Nanobody design against an Aerococcus ABM domain protein

The target was an ABM domain-containing protein from Aerococcus, possibly a single domain of a longer chain. Its site spanned β-strands and the neighbouring helices and loops, and mixed hydrophobic with charged side chains.

Target sequence: MFVILQKITTEAEHTEDVIKKLGDREIITEQDGFVDMSVLKGEEQEDGKDVIFVIGRWENKDAWAAWEASDKRDQPNDPDKAEIVSMTAGKFDSQVILESK

Starting nanobody sequence: QVQLVESGGGLVQAEGSLRLSCLVSGDAFGAFNHGWYRQAPGKQREFVARIFDNGFTNYADSVRGRFTISKDNSKKTLYLQMGSLQPEDTAVYYCRLEDFIDYWGQGTQVTVSS

A model of the two together, with the target as the first chain:
Amino acid sequence: MFVILQKITTEAEHTEDVIKKLGDREIITEQDGFVDMSVLKGEEQEDGKDVIFVIGRWENKDAWAAWEASDKRDQPNDPDKAEIVSMTAGKFDSQVILESK
Amino acid sequence: QVQLVESGGGLVQAEGSLRLSCLVSGDAFGAFNHGWYRQAPGKQREFVARIFDNGFTNYADSVRGRFTISKDNSKKTLYLQMGSLQPEDTAVYYCRLEDFIDYWGQGTQVTVSS
């Protein structure tokens, strides 16, 4: 499985709006090979700011590459931007090492 | 806060050149993809060019071969080099961070006179 991991830091007053805005990208669910997207809110702050991780799961790297190249992303418009302090991202190959019954 | 500021627009004669810049403030320049879009009067905003985090590029057919997108990671700046400009390239040009959360600049006007 191919995983996209994004770290976002926010002022605490904006965290809920950021999480809501992340959900506004429902067109991604129409992309072949998209599995899911999860938001992790950290229990602790860094330098007085909230930390969020976004985990996007894809069946394989080619599915992500097709999304990256897709004109589905070219649609005009996020009428409101969410206020964030920083964001960084990474791409990962993932394996299930242990699995519950 | 993450902000995008475009500059470098202006009035230019047909066949001229311009270089647009987009300064990305905050710690967001390492996001996945960066793009340029434009909106002509009375039209919808349209894709112009994209640079991927791995350095690959993609262009709208209308600008392929005339425009070049690039970035300078040390200056946190996205560029659009526009050559062989035509009156139909007249538009407000916007830079965009293309991630799970999109960010847009305020736009810079490019006007190409015949």

Residues were numbered sequentially along each chain, not by an antibody scheme, and all substitutions were in the nanobody. Every structure and effect on binding was computed by a prediction model, not measured. Each mutant was made from and compared with the running best, initially the starting design.

1. With p.Phe32Glu, predicted binding was reduced. In CDR1, Phe32 had rested against target Ile4, Trp64, Ala89 and Lys91, whereas the mutant could not be placed reliably. A carboxylate probably suited this largely hydrophobic patch poorly, despite the nearby lysine.

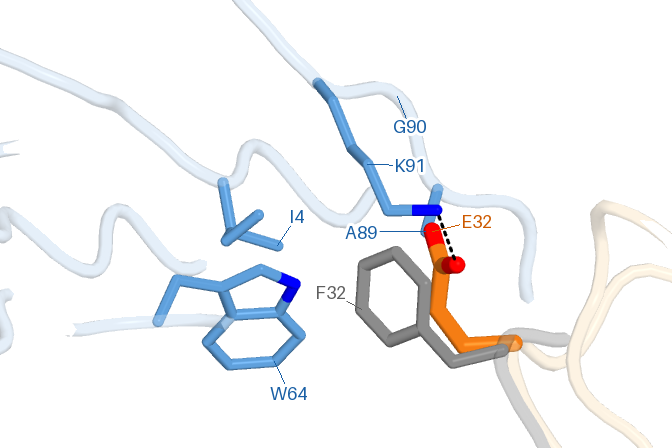
The p.Phe32Glu substitution (old side chain gray, new orange) beside target Ile4, Trp64, Ala89 and Lys91 (blue). Dashes in these pictures mark polar contacts in a single prediction; a bond that most other predictions lack is treated as absent in the text.

2. Combining p.Ala28Leu, p.Arg50Lys and p.Phe100Tyr was predicted to weaken binding, and left the pose uncertain. Ala28 had only grazed target Met87, but Arg50 in CDR2 had formed a salt bridge with target Asp74, and Phe100 in CDR3 had lain against target Ile4, Gln6, Met37 and Val54. No single substitution could be blamed.

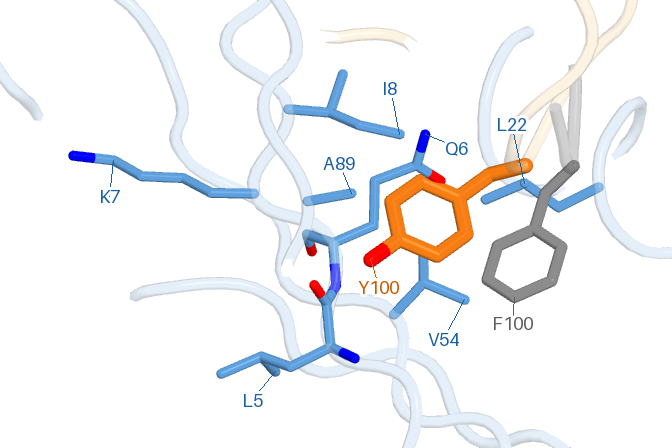
The p.Phe100Tyr substitution, overlaid on the earlier pose, near target Gln6, Ile8, Leu22 and Val54.

3. Computed binding went down with p.Phe52Tyr and p.Phe100Val, and no dependable complex emerged. Phe52 in CDR2 had touched target Glu68. Valine may have been too short to span the strand surface under Phe100, although the added hydroxyl at 52 could also have contributed.

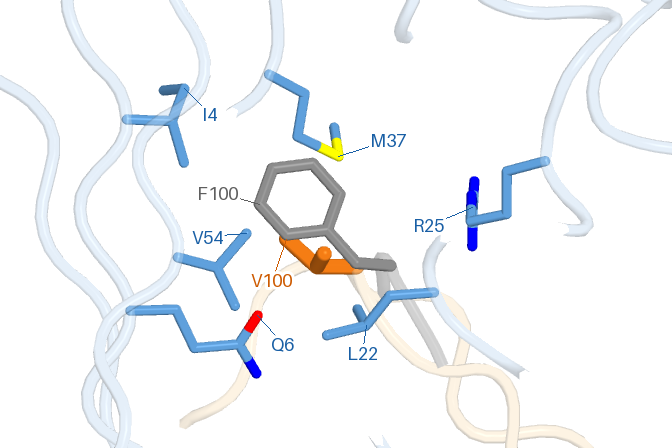
The p.Phe100Val substitution with target Ile4, Gln6, Met37 and Val54.

4. The pair p.Phe52Thr and p.Tyr103Phe left predicted binding essentially unchanged. Thr52 still met target Glu68. In CDR3, Phe103 kept contact with target Ile84 and Met87 but lost the tyrosine's hydrogen bonds to the target backbone at Ala82 and Ile84. Neither the ring at 52 nor that hydroxyl seemed essential, though new contacts from nanobody Phe32 and Asn33 may have compensated. The mutant was not kept.

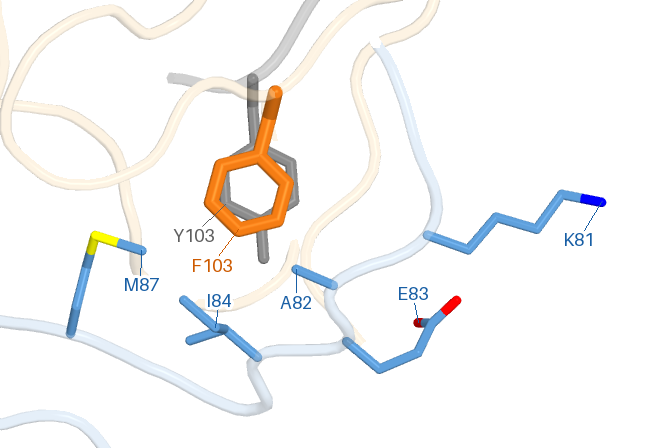
The p.Tyr103Phe substitution beside target Ala82, Ile84 and Met87.

5. Together, p.Gly26Tyr, p.Asp102Val and p.Tyr103Arg decreased predicted affinity, with no trustworthy pose. Gly26 in CDR1 had made no lasting contact, while Asp102 in CDR3 had paired with target Arg25. Arginine at 103 plausibly clashed in character with target Lys81 and the hydrophobic Ile84 and Met87, but was not tested alone.

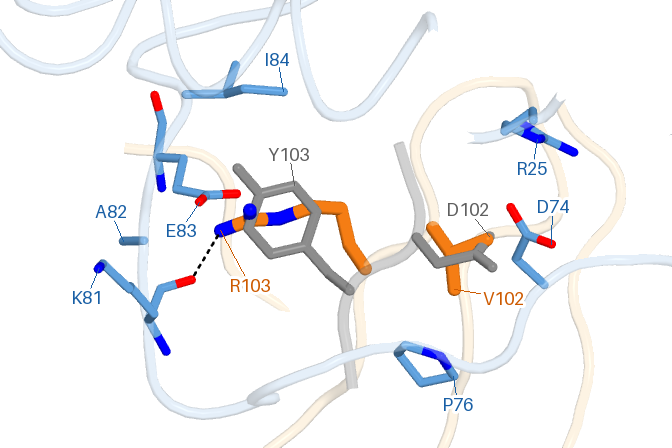
The p.Tyr103Arg and p.Asp102Val substitutions near target Arg25, Lys81 and Ile84.

6. Predicted affinity decreased with p.Arg96Gln alone, and the docking became uncertain. Arg96 in CDR3 had hydrogen-bonded to the backbone of target Arg73 while sitting near the like-charged target Arg25. Its reach to that backbone, or its support of CDR3, apparently outweighed any repulsion.

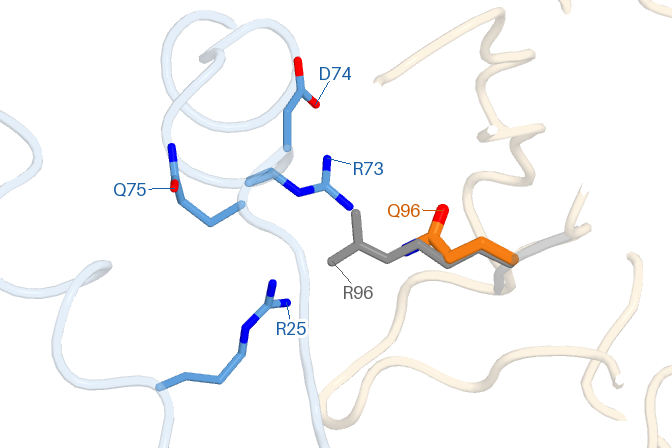
The p.Arg96Gln substitution, overlaid on the earlier pose, near target Arg25, Arg73 and Asp74.

7. With p.Asn33His and p.Asp99Glu, computed binding stayed about level. His33 in CDR1 hydrogen-bonded to target Glu68 and Arg73, which asparagine had only brushed. Glu99 in CDR3 retained a backbone hydrogen bond to target Arg25 and traded contact with target Met87 for Gln6. The added bonds brought no net gain, and the starting design remained the running best.

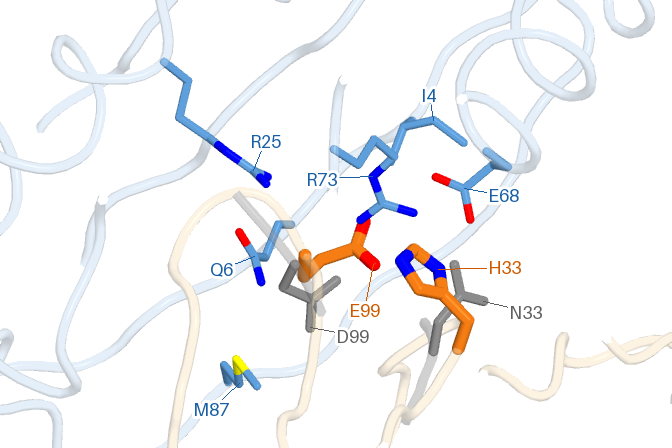
The p.Asp99Glu and p.Asn33His substitutions with target Gln6, Arg25, Glu68 and Arg73.

8. The single substitution p.Asp102Pro was predicted to weaken binding, and gave no settled pose. It removed the salt bridge to target Arg25, but proline also restricts the backbone and lacks an amide hydrogen, so a distorted CDR3 was as plausible a cause.

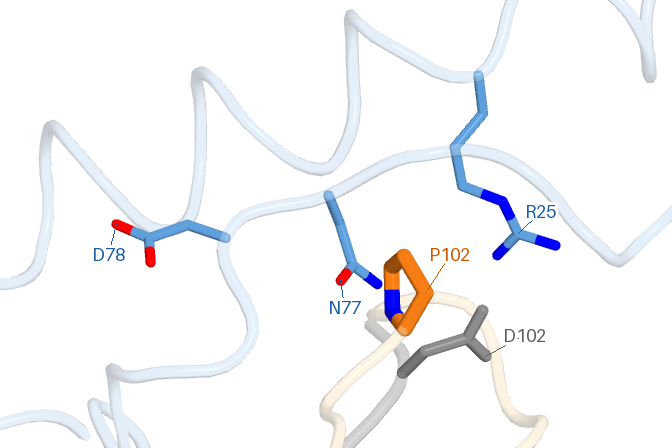
The p.Asp102Pro substitution near target Arg25, Asn77 and Asp78.

9. Predicted binding was improved by p.Phe29Gln with p.Ile101Leu, which became the running best. In CDR3, Ile101 had touched target Leu22, whereas Leu101 also reached target Lys21, Ala82 and Ile84. Gln29 in CDR1 only skimmed target Met87, replacing a residue without stable contacts. Leucine's different branching probably fitted this mostly hydrophobic pocket better, although the substitutions were not separated.

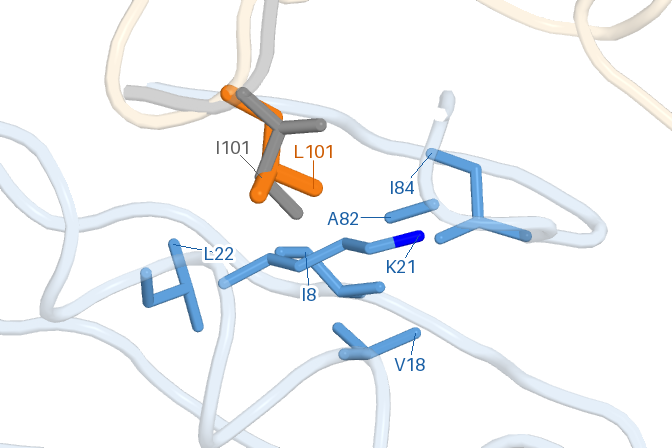
The p.Ile101Leu substitution among target Lys21, Leu22, Ala82 and Ile84.

10. The set p.Phe32Tyr, p.Phe100Leu and p.Asp102Thr reduced predicted binding, and the complex was not confidently modelled. Asp102 had by then been only marginally in contact with target Arg25. The changes to the two phenylalanines, which had covered the strands around target Ile4, were therefore likelier causes.

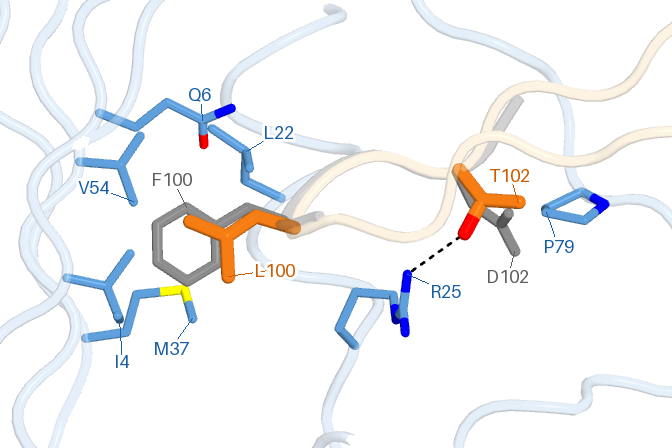
The p.Phe100Leu and p.Asp102Thr substitutions near target Ile4, Arg25, Met37 and Val54.

11. Computed binding went up with p.Asp99Ser, and it was carried forward. Serine preserved the hydrogen bond that aspartate made to target Gln6 in the running best, gave up the backbone bond to target Arg25, and settled against target Met87. A small, neutral side chain probably suited the methionine better than either acidic residue had.

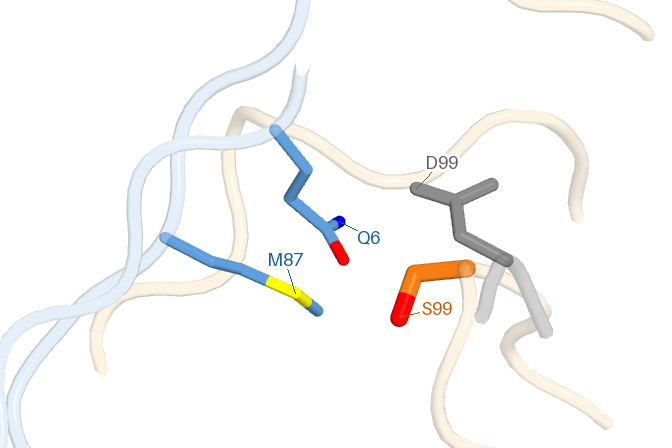
The p.Asp99Ser substitution with target Gln6 and Met87.

12. Predicted affinity increased with p.Phe100Gln and p.Tyr103Leu, and both were retained. Gln100 still lay against target Ile4, Met37 and Val54, while its amide hydrogen-bonded to the target backbone at Ile4, Val54 and Gly56. This seemingly hydrophobic surface thus offered polar partners that phenylalanine could not use. Leu103 shifted from the tyrosine's contacts at target Lys81 and Ala82 to Ile84 and Met87. Nanobody Val2 and Gln29 also gained backbone bonds with target Ile84 and Ala89, respectively, so the credit could not be assigned.

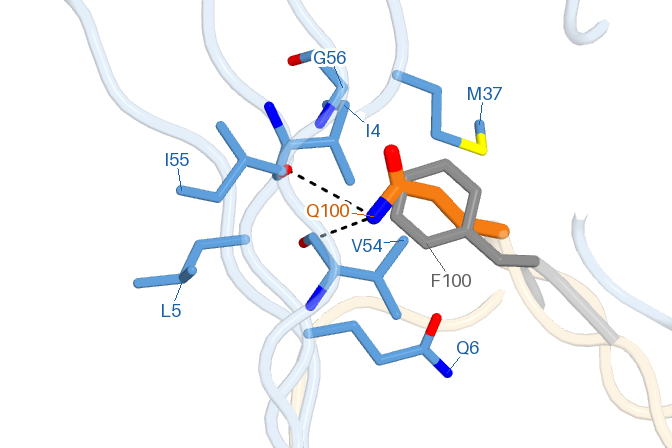
The p.Phe100Gln substitution among target Ile4, Gln6, Met37, Val54 and Gly56.

13. Computed binding went down sharply with p.Phe32Ala and p.Leu101Glu, leaving no credible pose. Phe32 had been covering target Met87, Thr88 and Ala89, and Leu101 had occupied the pocket lined by target Ile8, Val18, Leu22, Ala82 and Ile84. Stripping away a ring while putting a charge among hydrophobic residues probably undermined both anchors.

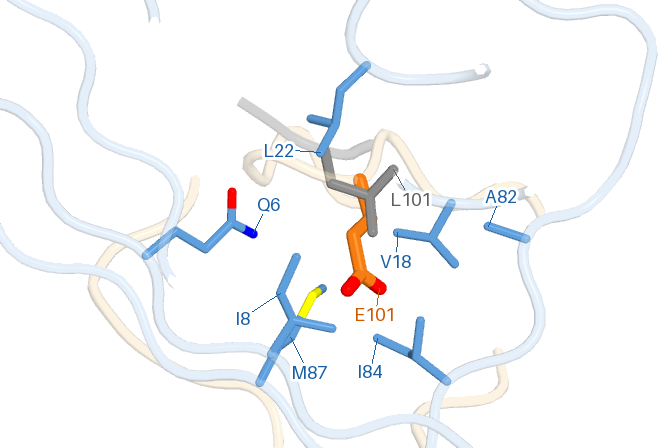
The p.Leu101Glu substitution, overlaid on the earlier pose, among target Ile8, Val18, Leu22 and Ile84.

14. The combination of p.Arg50His, p.Phe52Leu and p.Asp102Gln was predicted to strengthen binding and became the running best. His50 gave up the salt bridge to target Asp74 but hydrogen-bonded to target Arg73, possibly relieving repulsion between the arginines. Leu52 stayed on target Glu68. Gln102 rested against target Arg25, losing the salt bridges aspartate had then made with it and target Arg73, while nanobody Glu98 picked up Arg25. Charge at 102 was thus dispensable here, though individual contributions were unresolved.

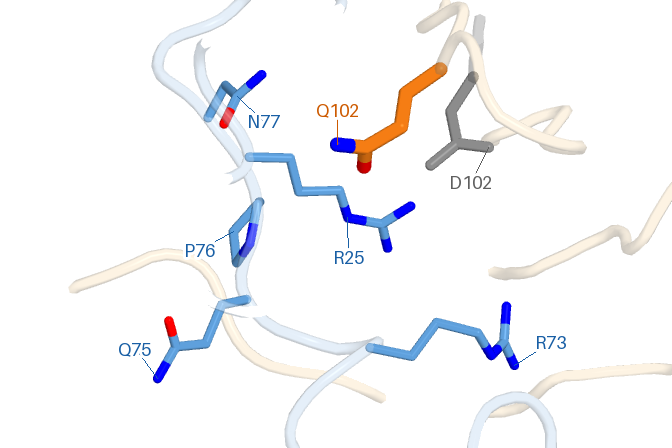
The p.Asp102Gln substitution near target Arg25, Arg73 and Pro76.

15. With p.Phe32Met and p.Leu97Gly, predicted binding was greatly reduced. Met32 held target Met87 but lost Thr88 and Ala89, and Gly97 in CDR3 lost the leucine's contact with Met87. The backbone bond between nanobody Ala31 and target Ala89 also disappeared. Thinner packing along this strand, perhaps with a looser CDR3, was the likely cause.

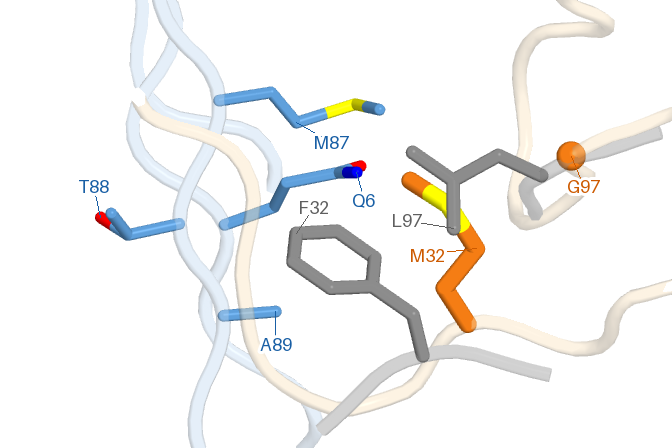
The p.Phe32Met and p.Leu97Gly substitutions beside target Met87, Thr88 and Ala89.

16. Predicted affinity decreased with p.Ala28Phe, p.Leu52Val and p.Leu101Met. Phe28, like alanine, hardly met target Met87, and Val52 largely withdrew from target Glu68. Met101 kept target Ile8, Val18 and Leu22 but exchanged Ala82 and Ile84 for Met87. Its unbranched chain may have filled the pocket less well, although the other substitutions could have contributed.

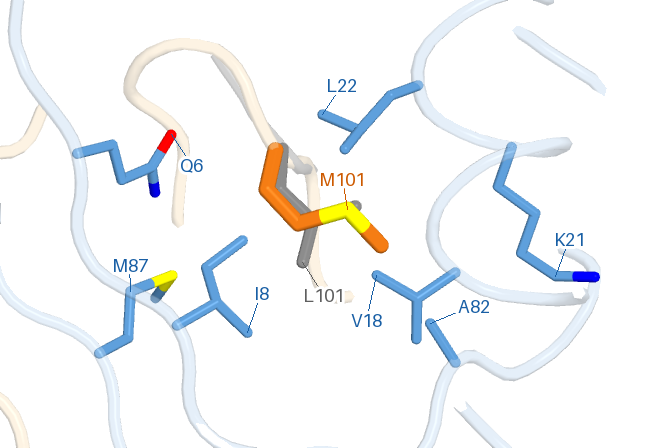
The p.Leu101Met substitution among target Ile8, Val18, Leu22, Ala82 and Met87.

Mutant 14 was the overall best, with a confidently modelled interface and far better predicted binding than the start. It carried p.Phe29Gln, p.Arg50His, p.Phe52Leu, p.Asp99Ser, p.Phe100Gln, p.Ile101Leu, p.Asp102Gln and p.Tyr103Leu.

Final nanobody sequence: QVQLVESGGGLVQAEGSLRLSCLVSGDAQGAFNHGWYRQAPGKQREFVAHILDNGFTNYADSVRGRFTISKDNSKKTLYLQMGSLQPEDTAVYYCRLESQLQLWGQGTQVTVSS

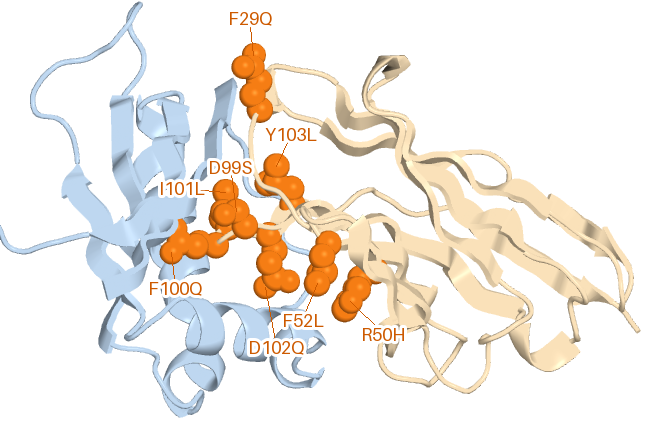
The final complex, with the target pale blue, the nanobody pale orange and side chains differing from the start as orange spheres.

The predictions favored a binder that paired its backbone with target Ile84, Met87 and Ala89, through nanobody positions 2, 27, 29 and 31, and covered that stretch with Phe32, Leu97 and Leu103. In CDR3 they favored a small polar residue at 99, glutamine at 100 to reach the target backbone at Val54 and Gly56, and leucine at 101 for the pocket around target Leu22. Facing target Arg25 and Arg73, the best design kept Arg96 and the salt-bridging Glu98, with histidine at 50 and neutral glutamine at 102.

Single substitutions argued against glutamate at 32, glutamine at 96 and proline at 102, and supported serine at 99; the other preferences rested on combined changes or modelled contacts. Every mutant that replaced Phe32 had weaker predicted binding, and glycine at 97 or a charge at 101 or 103 also appeared best avoided.